The target is the polar-differentiation response regulator DivK from Chloroflexota: MMSDKPIILYVEDDELSRQVMQMLVVRGMGNPNLTIWSSSENFQERLSQLTQKPTVILLDIHVPPYNGFQRYEMLRKHPDSHFHSVPVIALTASVMNDEVAQLKSLGLDGVIAKPVSQKAFPQLLQRVINGEKVWHIR

The starting antibody Fv, numbered sequentially along each chain, is: VH: EVQLVQSGAEVKKPGSSVKVSCKASGGTLSGLGFSWVRQAPGQGLEWMGGIITDTGTANYAQKFQGRVTITADESTSTAYMELSSLRSEDTAVYYCARSPAYGFYLFSWGQGTLVTVSS VL: NFMLTQPHSVSESPGKTVTISCTRSSGDIEDFHVYWYQQRPGSAPTTVIYRDNQRPSGVPDRFSGSIDSSSNSASLTISGLKTEDEADYYCQSHEGKTRHVVFGGGTKLTVL

Modelled complex:
Amino acid sequence: MMSDKPIILYVEDDELSRQVMQMLVVRGMGNPNLTIWSSSENFQERLSQLTQKPTVILLDIHVPPYNGFQRYEMLRKHPDSHFHSVPVIALTASVMNDEVAQLKSLGLDGVIAKPVSQKAFPQLLQRVINGEKVWHIR
Amino acid sequence: EVQLVQSGAEVKKPGSSVKVSCKASGGTLSGLGFSWVRQAPGQGLEWMGGIITDTGTANYAQKFQGRVTITADESTSTAYMELSSLRSEDTAVYYCARSPAYGFYLFSWGQGTLVTVSS
Amino acid sequence: NFMLTQPHSVSESPGKTVTISCTRSSGDIEDFHVYWYQQRPGSAPTTVIYRDNQRPSGVPDRFSGSIDSSSNSASLTISGLKTEDEADYYCQSHEGKTRHVVFGGGTKLTVL
Repeated sequence: MMSDKPIILYVEDDELSRQVMQMLVVRGMGNPNLTIWSSSENFQERLSQLTQKPTVILLDIHVPPYNGFQRYEMLRKHPDSHFHSVPVIALTASVMNDEVAQLKSLGLDGVIAKPVSQKAFPQLLQRVINGEKVWHIR
Repeated sequence: EVQLVQSGAEVKKPGSSVKVSCKASGGTLSGLGFSWVRQAPGQGLEWMGGIITDTGTANYAQKFQGRVTITADESTSTAYMELSSLRSEDTAVYYCARSPAYGFYLFSWGQGTLVTVSS
Repeated sequence: NFMLTQPHSVSESPGKTVTISCTRSSGDIEDFHVYWYQQRPGSAPTTVIYRDNQRPSGVPDRFSGSIDSSSNSASLTISGLKTEDEADYYCQSHEGKTRHVVFGGGTKLTVL
């Protein structure tokens, strides 16, 4: 069931957004390998406890005081080196040029503006998995 | 920390085949792959292909298509590269390396395996 | 496919800074990640930069990577050169359609 499909970790505190992503990935893409976390409490410890390591991570970026940059840094500093190489896509409602430039400089694999397009997302995800950086802001 | 140990050096005749093994230990293998890179004497690095261990899906550089077969055995955490129809130009050190899914970043390199093709 | 072009050799004195370029022949360098590998004589390569500008654990912060979109190139910069930095350096990138990996031709760094 999981043999040829990416293992996706999605971090999202909004219940409706989690339900939409579940439907998009599991039903729309036929990919059952989706783990969704409703919060980022104990983020580094929870990453260590995963039995199935993600092949791509989707991070929702929230407005202050929540900072998705800090969570990205936690991945990069994680004791398990798997999380140094795993592709990371930031999901953001913010499309300010300064913020996008900052995200590019951190070495992320992509930024996708919310709301996430059901038509575009599978192709955007596949491009990132194929090693392309994706900046789908508008 | 992942460690990669490759099989020993080989001497082969032209027209034969060679199969090099690469065993991984430490860390998780799920969602990752192996790549094979060779280096002829005095030359640079040349990517041959890679495999995603979970699916067995392999991707080959155009130059080696039809002569190379890359496989993996998840149960033993071992990848294999077989190169057929050997020529003297295939004399090289063959490296394995770990890669993320779909074979892009090469991290954790094996020690290399010298394959000498001589008549 | 595309090519990555590196200078054949560079040299510089201990304590100084050197920059090794890596120019992409087709496609935009900024659309794909660049990786840098160090290879000492008789040894396997090791990674010194991944994802354009990130250092693996254990790589000194005097190693840095950058992208210049206007010249369609990447650079490896080594400051505070030490004699142990003498090695061959390879850049690497890839393309999305074929998922093929491409190495640059390599640069011999001599520390005099």

Every structure and binding outcome here is a prediction, and nothing has been measured.

As far as predicted binding goes, VL G96Y is severely detrimental. This CDR-L3 glycine only grazes target N130, and with tyrosine in its place the antibody cannot be reliably positioned on the target. The loop may need glycine's small size or backbone freedom. The starting design stays.

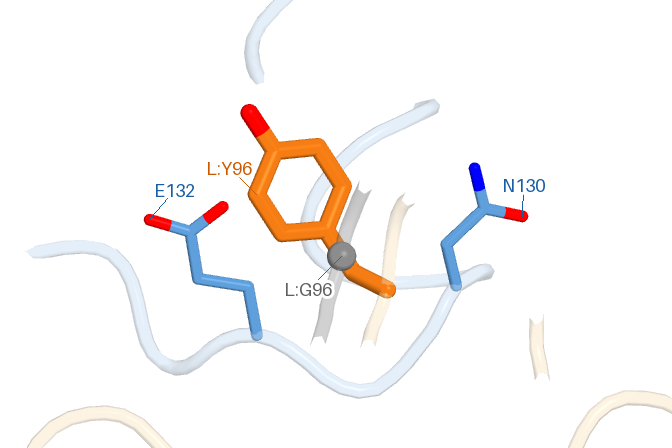
VL G96Y near target N130 and E132, with the old side chain in gray, the new one in orange and target residues in blue. The close-ups each come from a single predicted structure, whose polar contacts are dashed; the discussion ignores those that don't recur across predictions.

Predicted affinity for VH F107D is improved. The CDR-H3 phenylalanine has no consistent target contact, and the aspartate merely brushes target S81. Elsewhere, VH T57 gains packing and a hydrogen bond with target M1, while VH Y102 trades target I129 for M2, so the benefit may be indirect. This mutant becomes the best design so far.

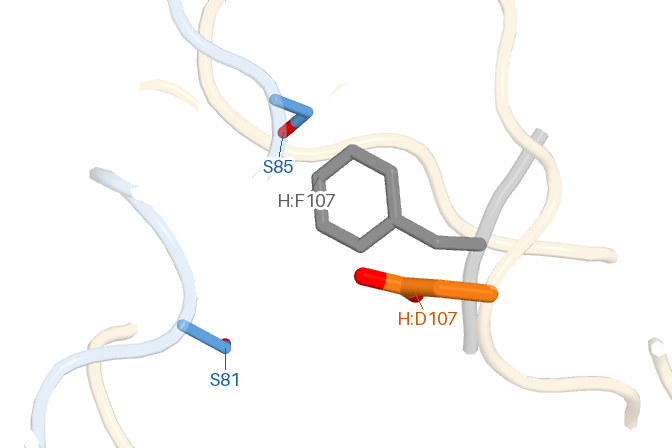
VH F107D with target S81 and S85.

Put simply, VL R99Y is expected to make the binder stick much less tightly. The CDR-L3 arginine lies against target M1 and M2 and hydrogen-bonds to the backbone of target I129. Tyrosine exchanges these for packing and a hydrogen bond with target N130. Hydrogen bonds from VH T57 to target M1 and from VL R51 to target G107 also disappear, suggesting a disturbance beyond this loop. The arginine is kept.

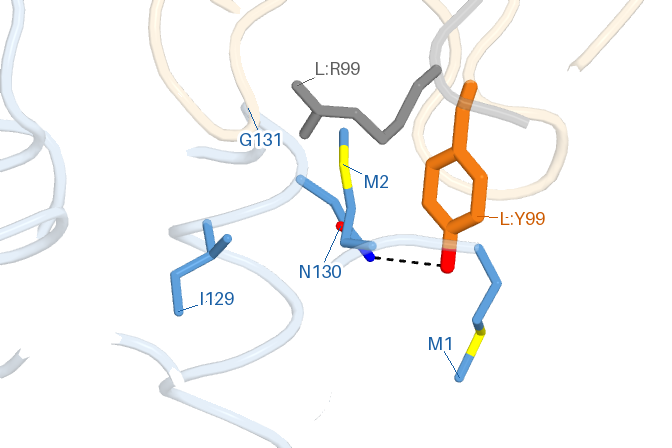
VL R99Y among target M1, M2, I129, N130 and G131.

For modelled binding, VL Q54R is neutral. In CDR-L2, a glancing contact with target L106 gives way to a salt bridge with target E73 and packing against R76, while VL F32 loses its packing on target G131. An exposed salt bridge often barely repays the cost of shedding water, which may apply here. The edit is dropped.

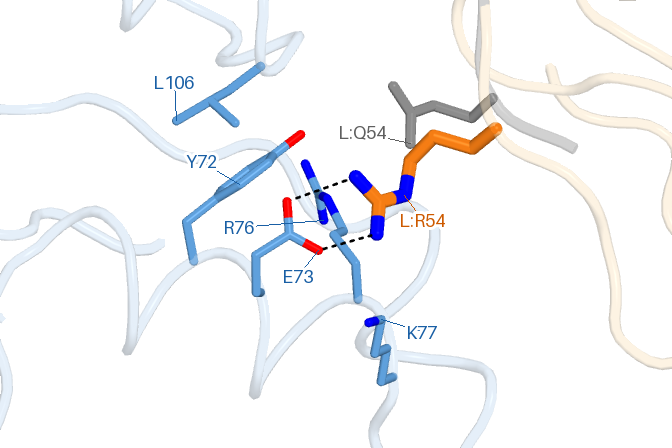
VL Q54R with target Y72, E73, R76, K77 and L106.

Computed affinity for VL G96T is badly compromised. Glycine's light touch on target N130 again gives way to a complex that cannot be modelled with confidence. Threonine is much smaller than tyrosine, so even a modest side chain may upset this loop. Glycine stays.

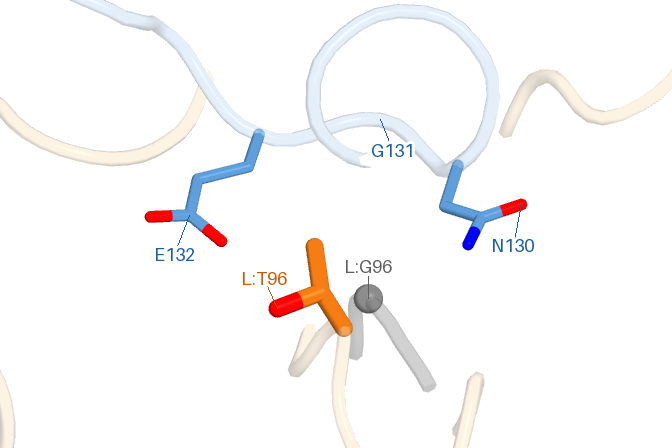
VL G96T beside target N130, G131 and E132.

VL R51A is predicted to leave the binder sticking about as before. That is surprising, since this CDR-L2 arginine forms a salt bridge with target D109 and hydrogen-bonds to the backbones of target S85 and G107, whereas alanine only skims G107. VL H33 picks up packing and a hydrogen bond with target G107, which may compensate. The edit is not carried forward.

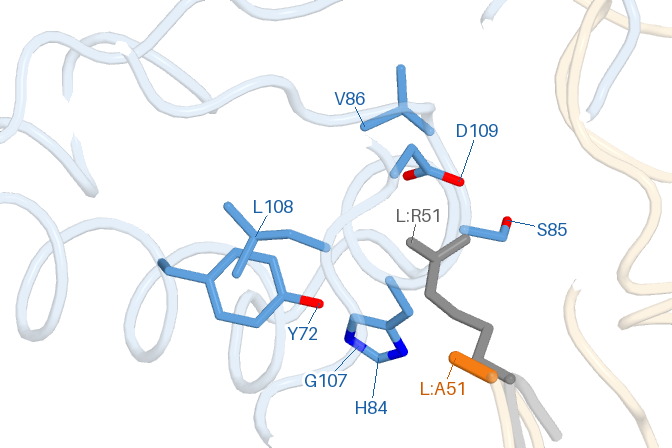
VL R51A with target residues including S85, G107 and D109.

In terms of predicted binding, VL T98Q is beneficial. The CDR-L3 threonine hardly reaches target M1, and glutamine makes no lasting contact. VL H33 gains packing against target G107, while VH T57 loses its hydrogen bond to target M1. These contacts do not readily explain the gain, but the mutant is now the best design so far.

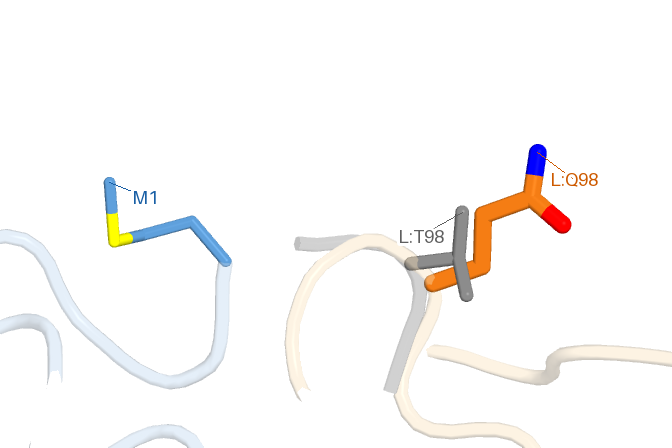
VL T98Q and target M1.

Expected affinity for VH F104P is compromised. The CDR-H3 phenylalanine rests against target N130 and G131, while proline keeps only a faint contact with G131. Losing the ring's broad surface is a likely cause, though proline may also distort the loop. Phenylalanine is retained.

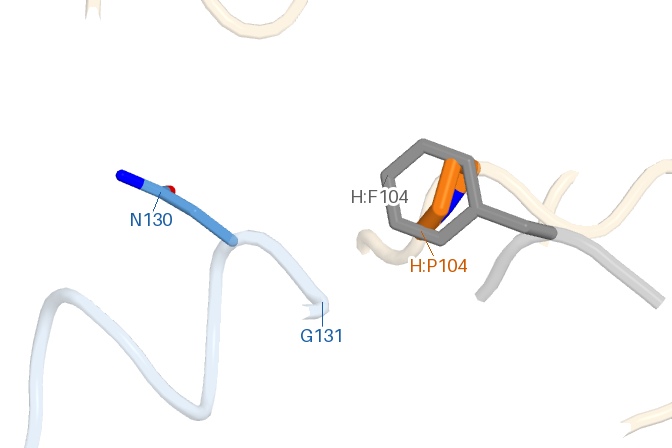
VH F104P next to target N130 and G131.

VL R51T is modelled as making the binder hold on far less tightly. Arginine's salt bridge and hydrogen bonds give way to marginal contacts with target Y72, R76, H84 and G107. Alanine is tolerated, so those lost bonds cannot be the whole story. Here VL H33 shifts its packing from target G107 to D109, so the compensation suggested for alanine may be missing. The edit is discarded.

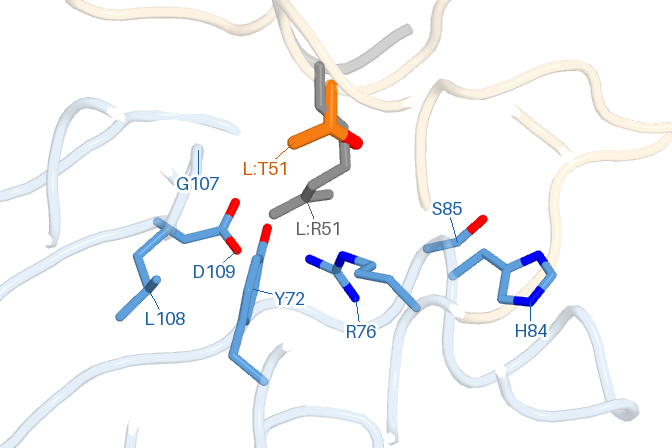
VL R51T with target residues including Y72, R76, H84, G107 and D109.

As far as computed binding goes, VL D31R is neutral. In CDR-L1, arginine turns a like-charge approach to target E132 into a salt bridge with packing, but brings its own positive charge near target R127. The effects may cancel, and the backbone-to-backbone hydrogen bond with target K133 holds either way. Aspartate stays.

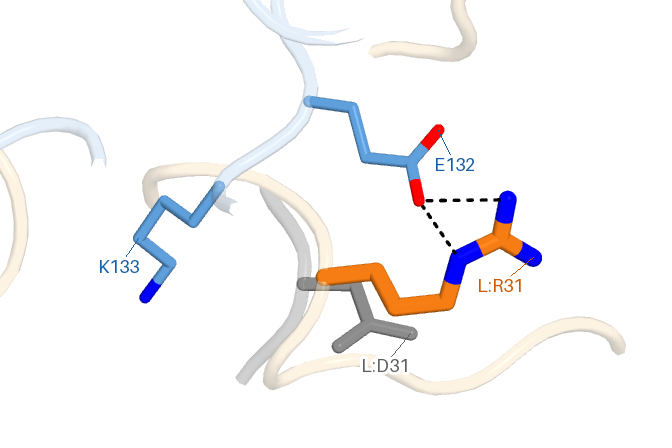
VL D31R beside target E132 and K133.

Predicted affinity for VH T28L is essentially unaltered. The CDR-H1 threonine just grazes target D80 and leucine finds no regular partner, so the position is probably too peripheral to matter much. The best design so far is unchanged.

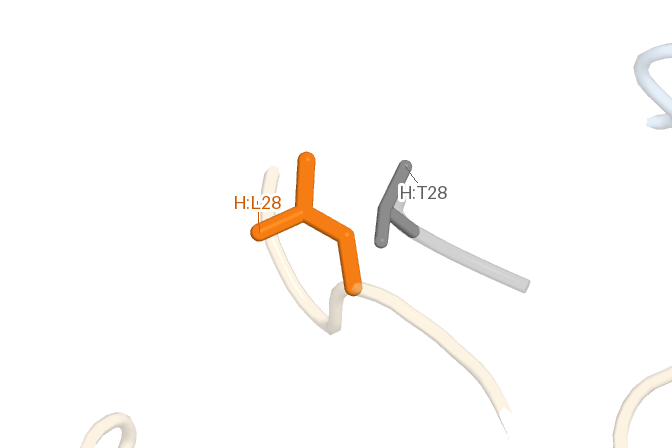
VH T28L, with no target residue close enough to be drawn.

Put simply, VL H94N is predicted to make the binder stick more tightly. Asparagine preserves this CDR-L3 position's hydrogen bond to the backbone of target G131 but gives up histidine's packing there. Meanwhile, VH Y102 gains packing against target D4 and P6, and VH A101 moves from target H82, S85 and V86 to target T55. The smaller side chain may let CDR-H3 settle differently. This mutant becomes the best design so far.

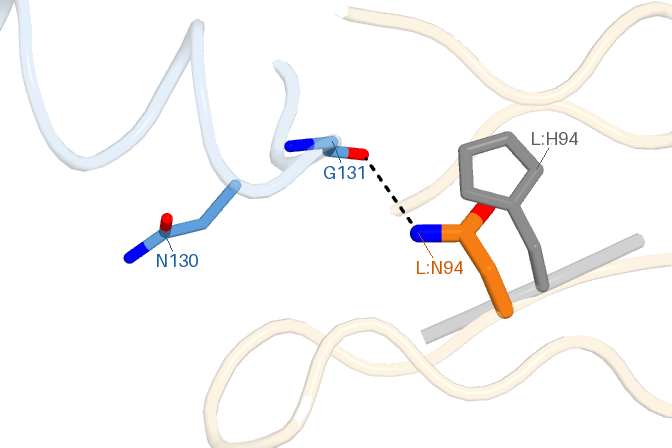
VL H94N with target N130 and G131.

For expected binding, VH G31Y is neutral. The CDR-H1 glycine lightly touches target T55 and H82, whereas tyrosine packs against target I7 and T55. The added surface brings no clear benefit, for reasons the contacts do not reveal, and the edit is left out.

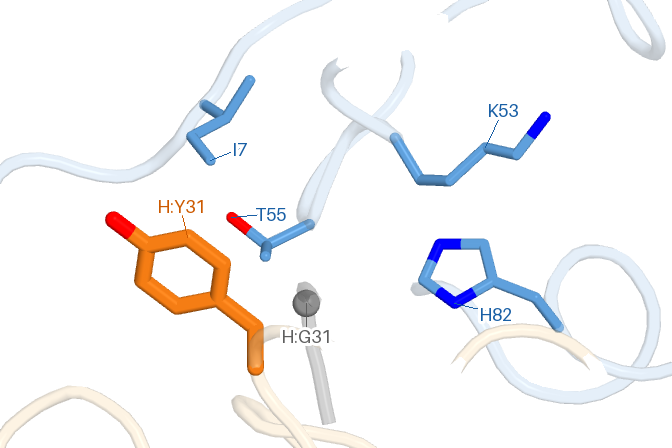
VH G31Y among target I7, K53, T55 and H82.

Modelled affinity for VL R51L is severely compromised. Leucine removes a like-charge approach to target R76, but forfeits the bonds to target S85, G107 and D109 and only brushes H84 and S85. VH Y102 also loses its packing on target D4, and VH D107 loses a hydrogen bond it now makes to target S85. Branched side chains such as leucine and threonine may obstruct an adjustment that alanine allows, although the three are tried in different backgrounds. Arginine stays.

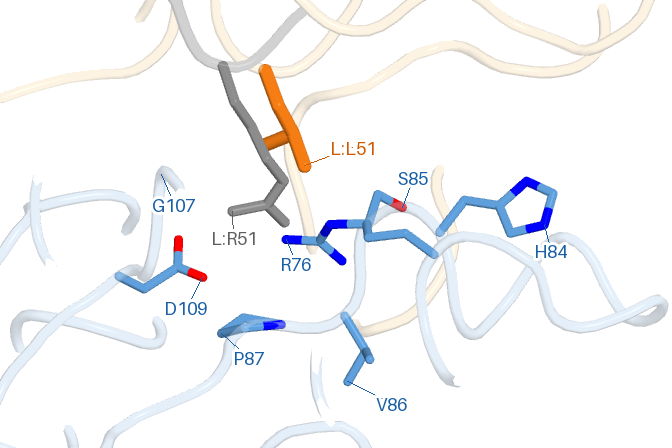
VL R51L with target residues including R76, H84, S85, G107 and D109.

VH G103S is expected to make the binder grip more tightly. The CDR-H3 glycine has no persistent contact, while serine packs against target S85 and hydrogen-bonds to both its backbone and its side chain. VH P100 and VH D107 give up their contacts with that residue. VH P100 now packs against target H82, VL Y50 packs against target H84, and VH Y102 gains a hydrogen bond to target D4. A small hydroxyl side chain seems well matched to this polar loop, and the edit is kept.

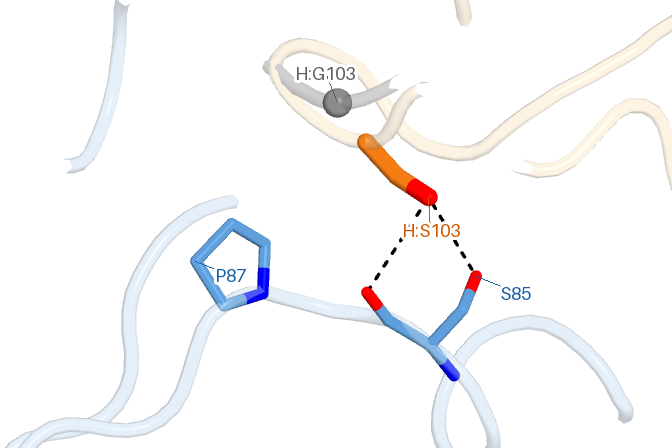
VH G103S beside target S85 and P87.

The best design overall combines VH G103S and F107D with VL H94N and T98Q, and is predicted to bind far better than the start: VH: EVQLVQSGAEVKKPGSSVKVSCKASGGTLSGLGFSWVRQAPGQGLEWMGGIITDTGTANYAQKFQGRVTITADESTSTAYMELSSLRSEDTAVYYCARSPAYSFYLDSWGQGTLVTVSS VL: NFMLTQPHSVSESPGKTVTISCTRSSGDIEDFHVYWYQQRPGSAPTTVIYRDNQRPSGVPDRFSGSIDSSSNSASLTISGLKTEDEADYYCQSNEGKQRHVVFGGGTKLTVL

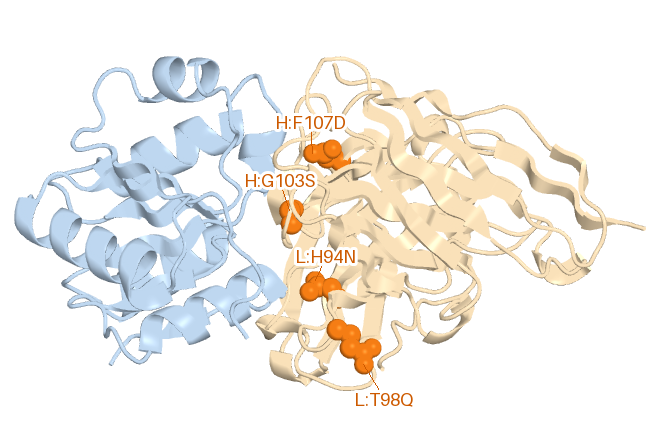
The whole final complex, with the target in pale blue, the binder in pale orange and side chains that differ from the start as orange spheres.

The predictions favor a binder that covers this loop-rich surface with CDR-H3 and surrounds it with polar VL contacts. In CDR-H3, that means an aromatic VH Y102 against target D4, P6, T55 and I129, a small hydrogen-bonding VH S103 at target S85, and an aromatic VH F104 over target N130 and G131. Aspartate is preferred to phenylalanine at VH 107, and glutamine to threonine at VL 98, probably for indirect reasons.

In CDR-L3, the predictions favor a compact VL N94 bonding to the backbone of target G131, glycine at VL 96, and a long, positive VL R99, which ends up reaching target D4 and N130. VL H33 and R51 engage target D109, and VL D52 pairs with target K133, though of these only position 51 is varied. The edits to avoid are tyrosine or threonine at VL 96, tyrosine at VL 99, proline at VH 104, and threonine or leucine at VL 51, where alanine is tolerated. Extra salt bridges from VL 31 or 54 and larger side chains at VH 28 or 31 bring no clear predicted gain.